# Side-chain substitutions in a minibinder against nucleoside 2-deoxyribosyltransferase

The target was a nucleoside 2-deoxyribosyltransferase from Chloroflexota. Its site combined helix, strand and loop residues with the C-terminal tail of the sequence shown.

Target sequence: MMHVFIAGLMQGSREDHLIDAQDYRSRITQALQVHVPGVKITDPYGLHPDSINYGLEKVRDTFVSMADLAGEADVLIAYLPQASMGTAIEMWTAFNANKYIIVVTPLKHNWVVRVTADEILPDLDTLLKQIENGRLAQLLDRKRLSPD

Starting minibinder: GEGARQHLLGLFDEAIGLITDPRLAELKRNLERIRDAVRADPGIDAQLARHGLKKAVKQQQQKNWKDGEAESIWKNGLLDLADQMFEAFDAMA

Predicted starting complex, target first:
């Protein structure tokens, strides 16, 4: 069973990004559910929709827990139409855990993206087409190609 | 294509040949394993093999370096070859 973590810009964005942030998570989730049988999906926004009201210690606990989950997933998918420090930490955690990282971003020259990503895709539609075409299923066979 | 794959195999052989220090033995074994996989399968998933190389390089970077010979091989040879290998994998993808 594949575990996918959806990282990306969240509620810290201005009005323009609020709509896009919600749309991308549901679109990725729907594509994964249709095309990747038995997938487990971690969506931090879906797990903590009331996080805007959290006090600092609950914020700290949630932040650390989401970073830990990013390192436990098999594949991290990051949506980065612009830079996000929280997403960068989740990407860094997955990188250190040797997880496969797919980044949807125009920021192909950003050092966090360059250092951590295994695939860099220009937009969400490209990602969705790859999911529809079975890319995630192909990644299930990665153990034959990975070093010990 | 095939030109990029042959170039990549040459880069692996060059990198493996540089590793004469036993503190780099694990990296050498991982490079040999990936090279052998690339050599055996002309249709190899280049991005997955690239992911394997990324893991092998990262594991080596995280080790504590105390000897000038192993550090010299790393800094003065292997990092540049690794960059070229990543570029070659990207050209295959």
């Amino acid at each position: 069973m594949m575990h996918v973590f959806i990282a990306g810009l969240m509620q810290g964005s201005r009005e323009d990004h609020l709509i896009d942030a919600q749309d991308y998570r549901s679109r990725i989730t729907q594509a994964l559910q249709v095309h990747v049988p038995g997938v487990k999906i971690t969506d931090p926004y879906g797990l903590h929709p009331d996080s805007i009201n959290y006090g600092l210690e609950k914020v700290r606990d949630t932040f650390v827990s989401m970073a830990d989950l990013a390192g436990e997933a098999d594949v991290l998918i990051a949506y980065l139409p612009q830079a996000s420090m929280g997403t960068a930490i989740e990407m860094w955690t997955a990188f250190n855990a040797n997880k496969y990282i797919i980044v949807v971003t125009p920021l192909k020259h950003n050092w966090v993206v360059r250092v951590t990503a295994d695939e860099i895709l220009p937009d969400l539609d490209t990602l969705l087409k790859q999911i529809e075409n079975g890319r995630l299923a192909q990644l299930l066979d990665r153990k034959r190609l990975s070093p010990d | 294509g095939e030109g990029a794959r042959q170039h990549l195999l040459g880069l692996f052989d060059e990198a493996i040949g540089l590793i004469t220090d036993p503190r780099l033995a694990e990296l050498k074994r991982n490079l040999e394993r990936i090279r052998d996989a690339v050599r055996a399968d002309p249709g190899i998933d280049a991005q997955l093999a690239r992911h394997g190389l990324k893991k092998a390089v990262k594991q080596q970077q995280q080790k504590n370096w105390k000897d000038g010979e192993a550090e010299s091989i790393w800094k003065n040879g292997l990092l540049d070859l690794a960059d070229q290998m990543f570029e070659a994998f990207d050209a295959m993808a």

The binder had 93 residues, so every residue numbered 95 or higher below belongs to the target. Binder helix 3 lay across target F95, N98, Y100 and D118, while helix 2 met the tail at P147 and D148. All structures and binding effects described here were computed rather than measured, and however plausible, they remain predictions. Each trial was compared with the parent, the best design up to that point.

## Trial 1: K55V

With K55V, predicted binding was much stronger. In helix 3, the lysine had rested against target N98 and P147 and hydrogen-bonded to the P147 backbone. Valine lost the bond but kept both neighbours, suggesting that a compact nonpolar group suited this spot better than a flexible, charged one. This variant became the parent.

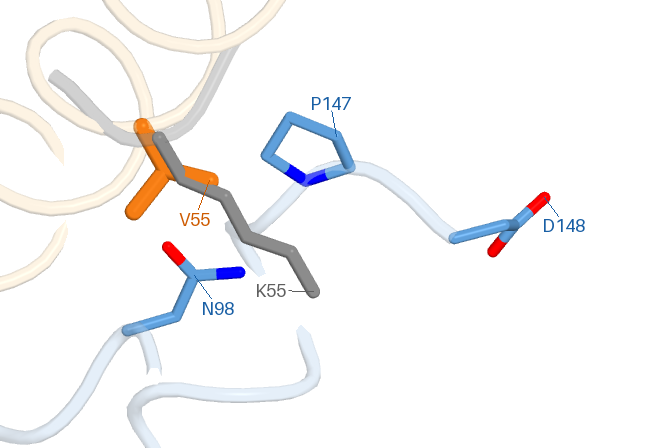
K55V near target N98, P147 and D148, with the old side chain gray, the new one orange and target residues blue. In every panel, a dashed line is a polar contact in that particular model; a bond that most other predictions lack is treated as absent in the text.

## Trial 2: Q47P and H51R

Q47P and H51R were predicted to diminish binding sharply. Proline still touched target E119, but may have strained helix 3. Arginine lost the histidine's hydrogen bond to D118 and, although it gained one to S146, brought positive charge close to target R142.

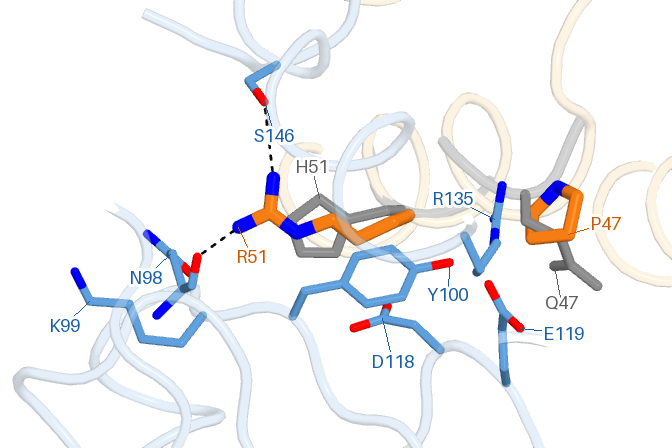
H51R and Q47P with target Y100, D118, E119 and S146.

## Trial 3: A4L, R33K and Q47A

The predicted effect of A4L, R33K and Q47A was positive. In helix 2, R33 had made no lasting contact in the parent, whereas lysine formed a salt bridge with target D148 and a hydrogen bond to the S146 backbone. Alanine retained the E119 contact, position 4 stayed off the interface, and binder R50 gained a bond to the A117 backbone. All three substitutions were carried forward, their separate contributions unknown.

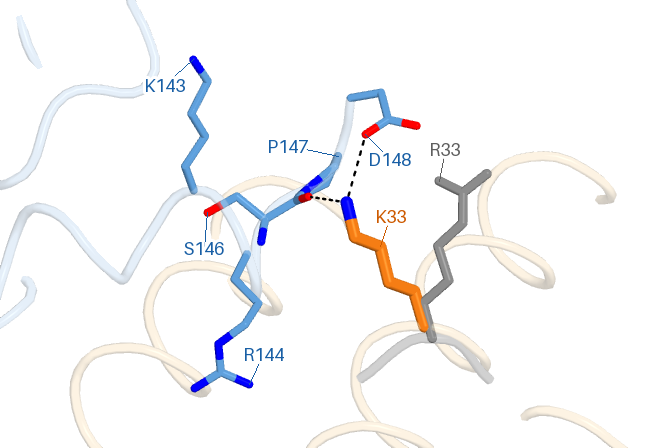
R33K beside target S146, P147 and D148.

## Trial 4: L48Y and Q59F

Predicted binding was weaker with L48Y and Q59F. Leucine had nestled among target Y100, L139, D141 and R142; tyrosine kept only Y100 and R142, perhaps because its ring fitted less well. Further along helix 3, phenylalanine lost the glutamine's glancing contacts with N98 and P147.

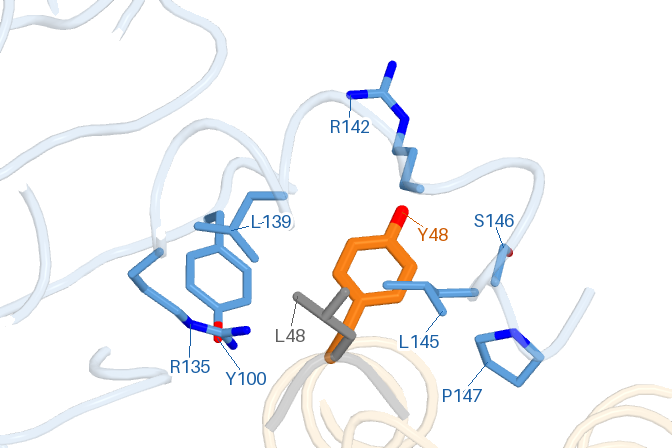
L48Y with target Y100, L139 and R142.

## Trial 5: D45E and K58W

D45E and K58W had a strongly negative predicted effect, and the binder could not be placed reliably. In the parent, loop residue D45 paired with target R135, while K58 lay against F95 and hydrogen-bonded to N98 and the N96 backbone. Disrupting either polar arrangement could have been responsible.

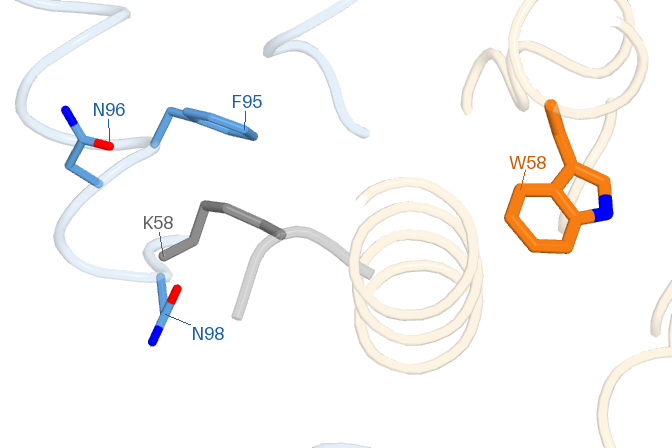
K58W laid onto the parent's pose, near target F95, N96 and N98.

## Trial 6: N30Y and K33R

N30Y and K33R left predicted binding essentially unchanged. In helix 2, tyrosine kept the target P147 contact, added S146 and bonded to the L145 backbone. Arginine bonded to the R144 and S146 backbones but lost the D148 salt bridge. Gains and losses may have cancelled, and the parent was retained.

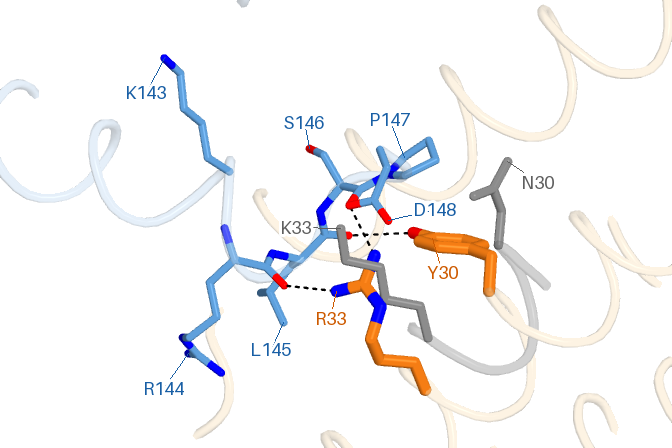
K33R and N30Y along target residues K143 to D148.

## Trial 7: N30F and G52V

The pair N30F and G52V was predicted to diminish binding. Phenylalanine met target P147, as asparagine had. Valine pressed against L145 and P147, which glycine had only grazed, while binder L48 lost L139 and D141. Added bulk on helix 3 may have disturbed the neighbouring fit.

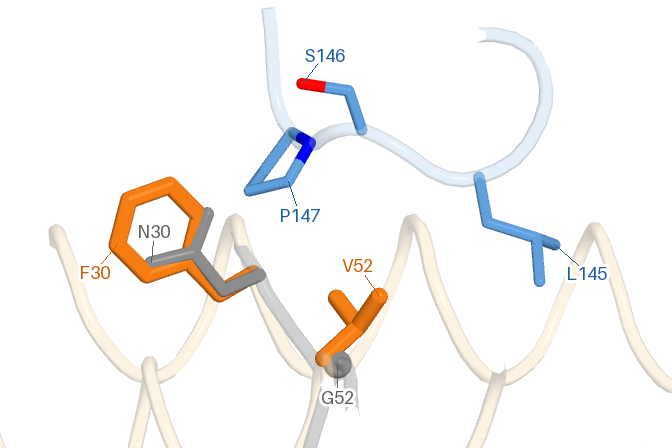
G52V and N30F with target L145, S146 and P147.

## Trial 8: N30F, H51N and Q59L

For N30F, H51N and Q59L, the predicted effect was negative. Asparagine preserved the histidine's Y100 contact and D118 hydrogen bond, phenylalanine added S146, and position 59 remained peripheral. These contacts offered little explanation, although binder R50 and Q62 lost their bonds to target A117 and N96, respectively.

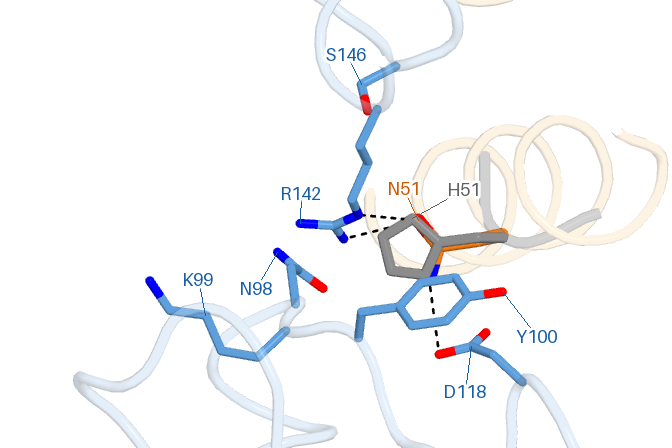
H51N among target Y100, D118 and R142.

## Trial 9: I34L, A49G and H51D

Predicted binding was far weaker after I34L, A49G and H51D, and no dependable pose emerged. I34 and A49 had only brushed target L145. Aspartate in place of H51 could have repelled target D118, and glycine could have destabilized helix 3.

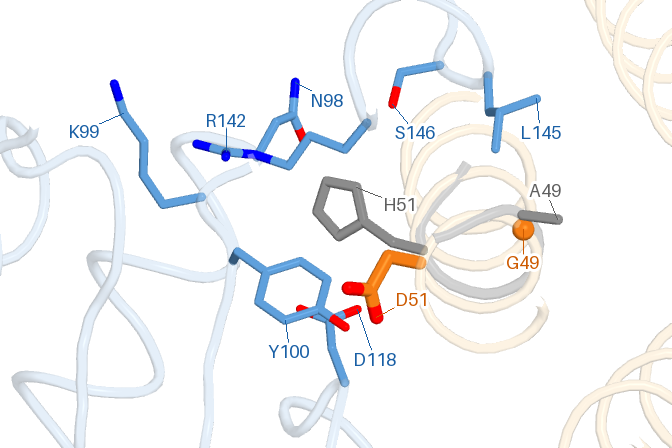
H51D and A49G laid onto the parent's pose, near target Y100, D118 and L145.

## Trial 10: A37R, A49L and H51W

Together, A37R, A49L and H51W were predicted to diminish binding greatly. Tryptophan reached the target's tail but lost the D118 hydrogen bond. Arginine bonded to the D148 backbone, and leucine found no stable partner. The binder shifted, separating N30 from P147 and K33 from S146 and D148, losses that may have outweighed the new contacts.

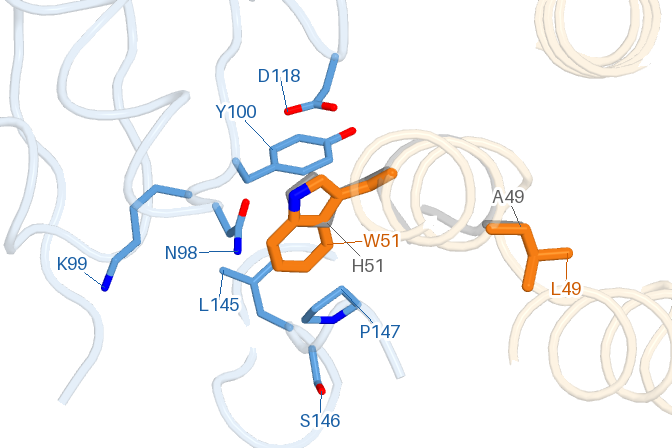
H51W and A49L with target Y100, D118, L145 and P147.

## Trial 11: N30D and R50G

N30D and R50G made predicted binding much weaker. Aspartate kept the P147 contact but placed negative charge near the target's acidic tail end. Glycine removed the arginine's hydrogen bond to the A117 backbone and may also have loosened helix 3.

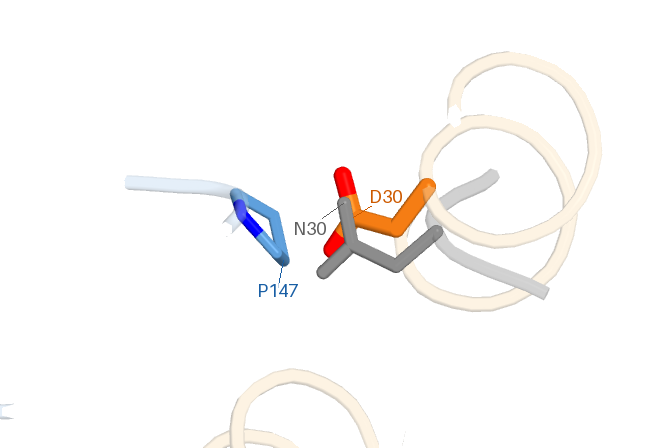
N30D beside target P147.

## Trial 12: I44L, K58I and Q62L

The predicted effect of I44L, K58I and Q62L was strongly negative, with no trustworthy model of the complex. I44 had touched target L145, while K58 had hydrogen-bonded to N96 and N98, and Q62 to N96. Nonpolar side chains could not supply those bonds, a plausible cause of the decline.

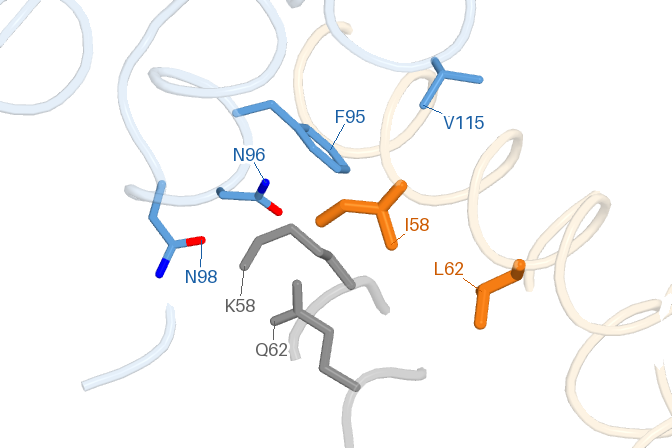
K58I and Q62L laid onto the parent's pose, near target F95, N96 and N98.

## Trial 13: K33R and G52A

With K33R and G52A, predicted binding was weaker. Arginine exchanged the lysine's D148 salt bridge and S146 backbone bond for a bond to the L145 backbone. Alanine leaned on L145 more than glycine had. The missing charge pair or crowding at position 52 could have accounted for the result.

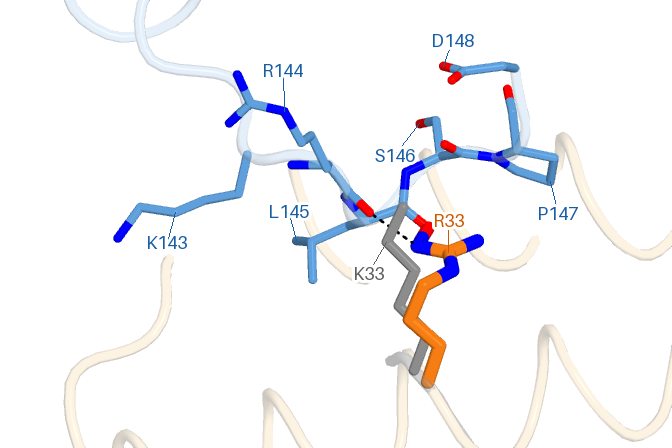
K33R near target L145, S146 and D148.

## Trial 14: D41N, R50Y and Q59M

D41N, R50Y and Q59M were predicted to diminish binding severely, leaving the binder's placement uncertain. D41 had only skimmed target R144, and Q59 had done the same at N98 and P147. R50 had bonded to the A117 backbone, making its replacement a likely but unproven contributor.

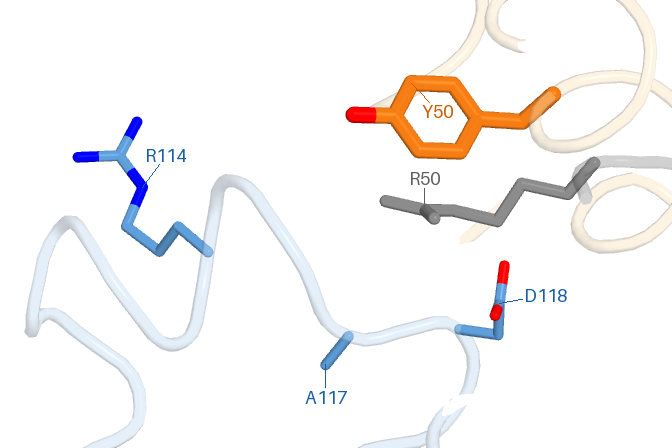
R50Y laid onto the parent's pose, near target R114, A117 and D118.

## Trial 15: I44V and H51Q

I44V and H51Q had a negative predicted effect. Valine maintained the loop's contact with target L145. Glutamine stayed against Y100 and D118 but hydrogen-bonded to the N98 backbone instead of D118. As in trial 8, binder R50 and Q62 lost their bonds, hinting that histidine helped to seat helix 3.

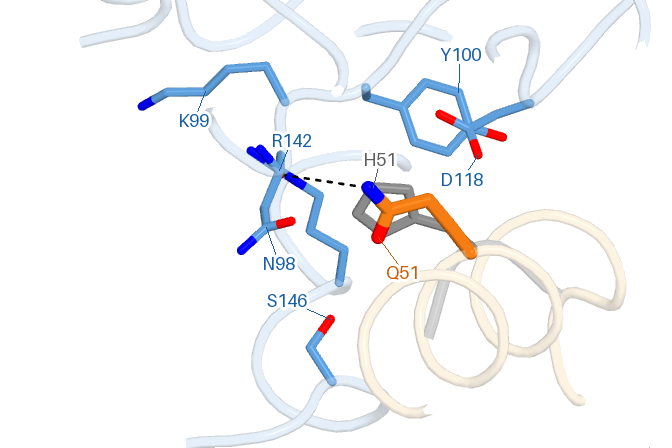
H51Q with target N98, Y100 and D118.

## Trial 16: L18K and S72R

L18K and S72R were predicted to boost binding. Neither position, in helices 1 and 4 respectively, engaged the target consistently before or after, and binder Q62 lost its bond to N96. The contacts therefore did not explain the gain. Both substitutions passed into the new parent.

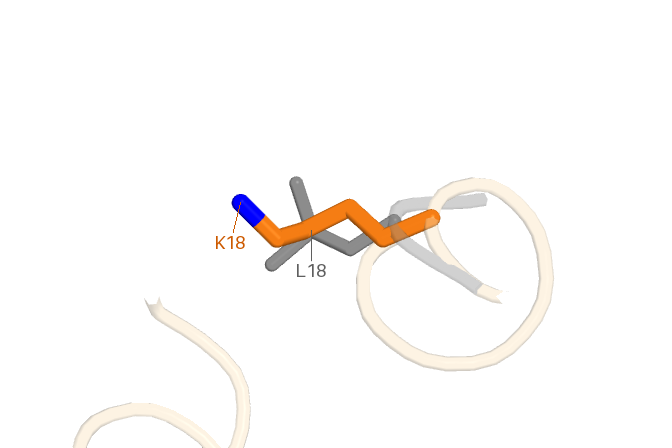
L18K, with no target residue close enough to be drawn.

## Trial 17: A47W

Predicted binding was much weaker with A47W. Alanine had touched only target E119, whereas tryptophan also reached D118 and R135. These charged residues were salt-bridge partners of binder K54 and D45, so the bulky ring may have crowded a polar patch or shielded it from water.

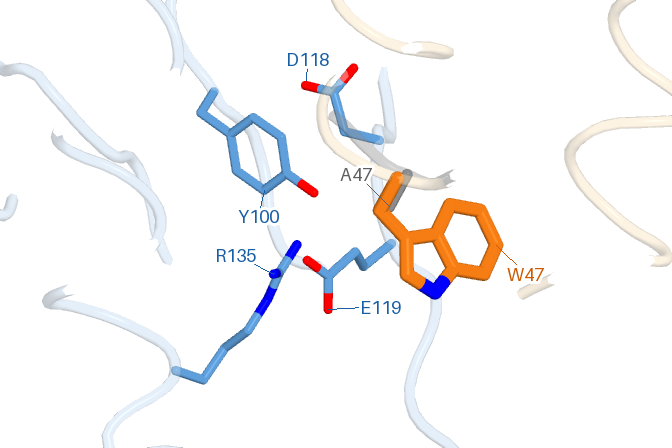
A47W beside target D118, E119 and R135.

## Trial 18: A37W, A49L and R50I

For A37W, A49L and R50I, the predicted effect was strongly negative. The alanines had lightly touched the target's tail; tryptophan merely grazed R142, and leucine made no lasting contact. Isoleucine gave up the A117 backbone bond. Binder K33, I44 and L48 also lost contacts, suggesting a wider disturbance.

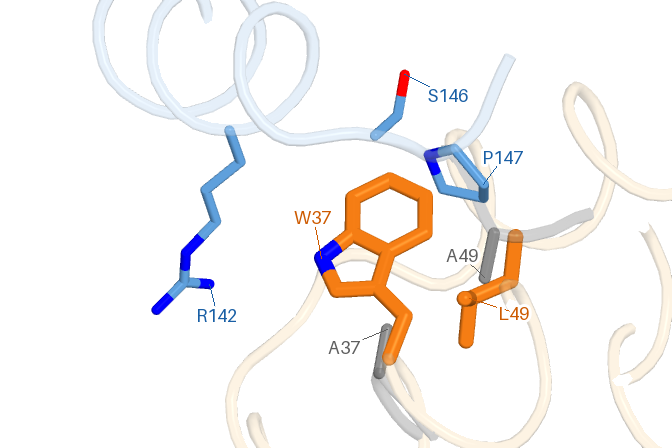
A37W and A49L near target R142, S146 and P147, with the parent laid onto the new pose.

## The resulting design

The best design was that of trial 16, carrying A4L, L18K, R33K, Q47A, K55V and S72R. Its predicted binding was much stronger than that of the starting design, and its interface was modelled with confidence.

Final minibinder: GEGLRQHLLGLFDEAIGKITDPRLAELKRNLEKIRDAVRADPGIDAALARHGLKVAVKQQQQKNWKDGEAERIWKNGLLDLADQMFEAFDAMA

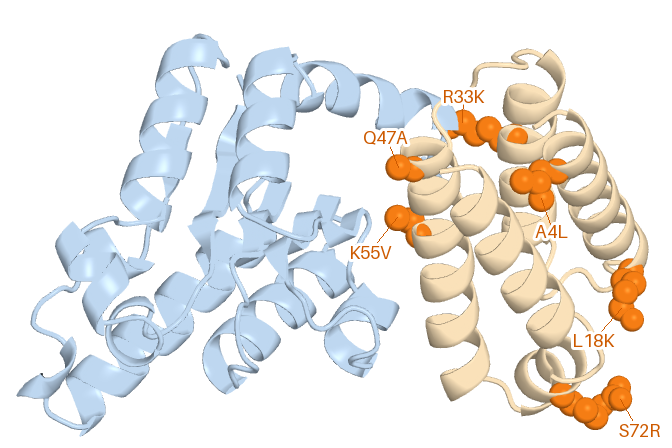
The final complex, with the target pale blue, the binder pale orange and side chains that differ from the start as orange spheres.

## What the predictions favored

Binder helix 3 carried most of the interface. The clearest preferences, from single substitutions, were for valine over lysine at position 55, against target N98 and P147, and for alanine over tryptophan at position 47, beside E119.

Combined substitutions gave less direct support for leucine at 48 against Y100 and L139, histidine at 51 bonding to D118, and glycine at 52 beside the tail. They also favored long hydrogen-bond donors at two positions: R50 for the A117 backbone and K58 for N96 and N98. Binder K33, D45 and the untested K54 supplied charges complementary to target D148, R135 and D118, respectively.

The predictions disfavored variants that replaced R50, H51 or K58, or added bulk at positions 47, 48 or 52. Additional contacts from large side chains were generally a poor exchange for compact packing and matched polar partners.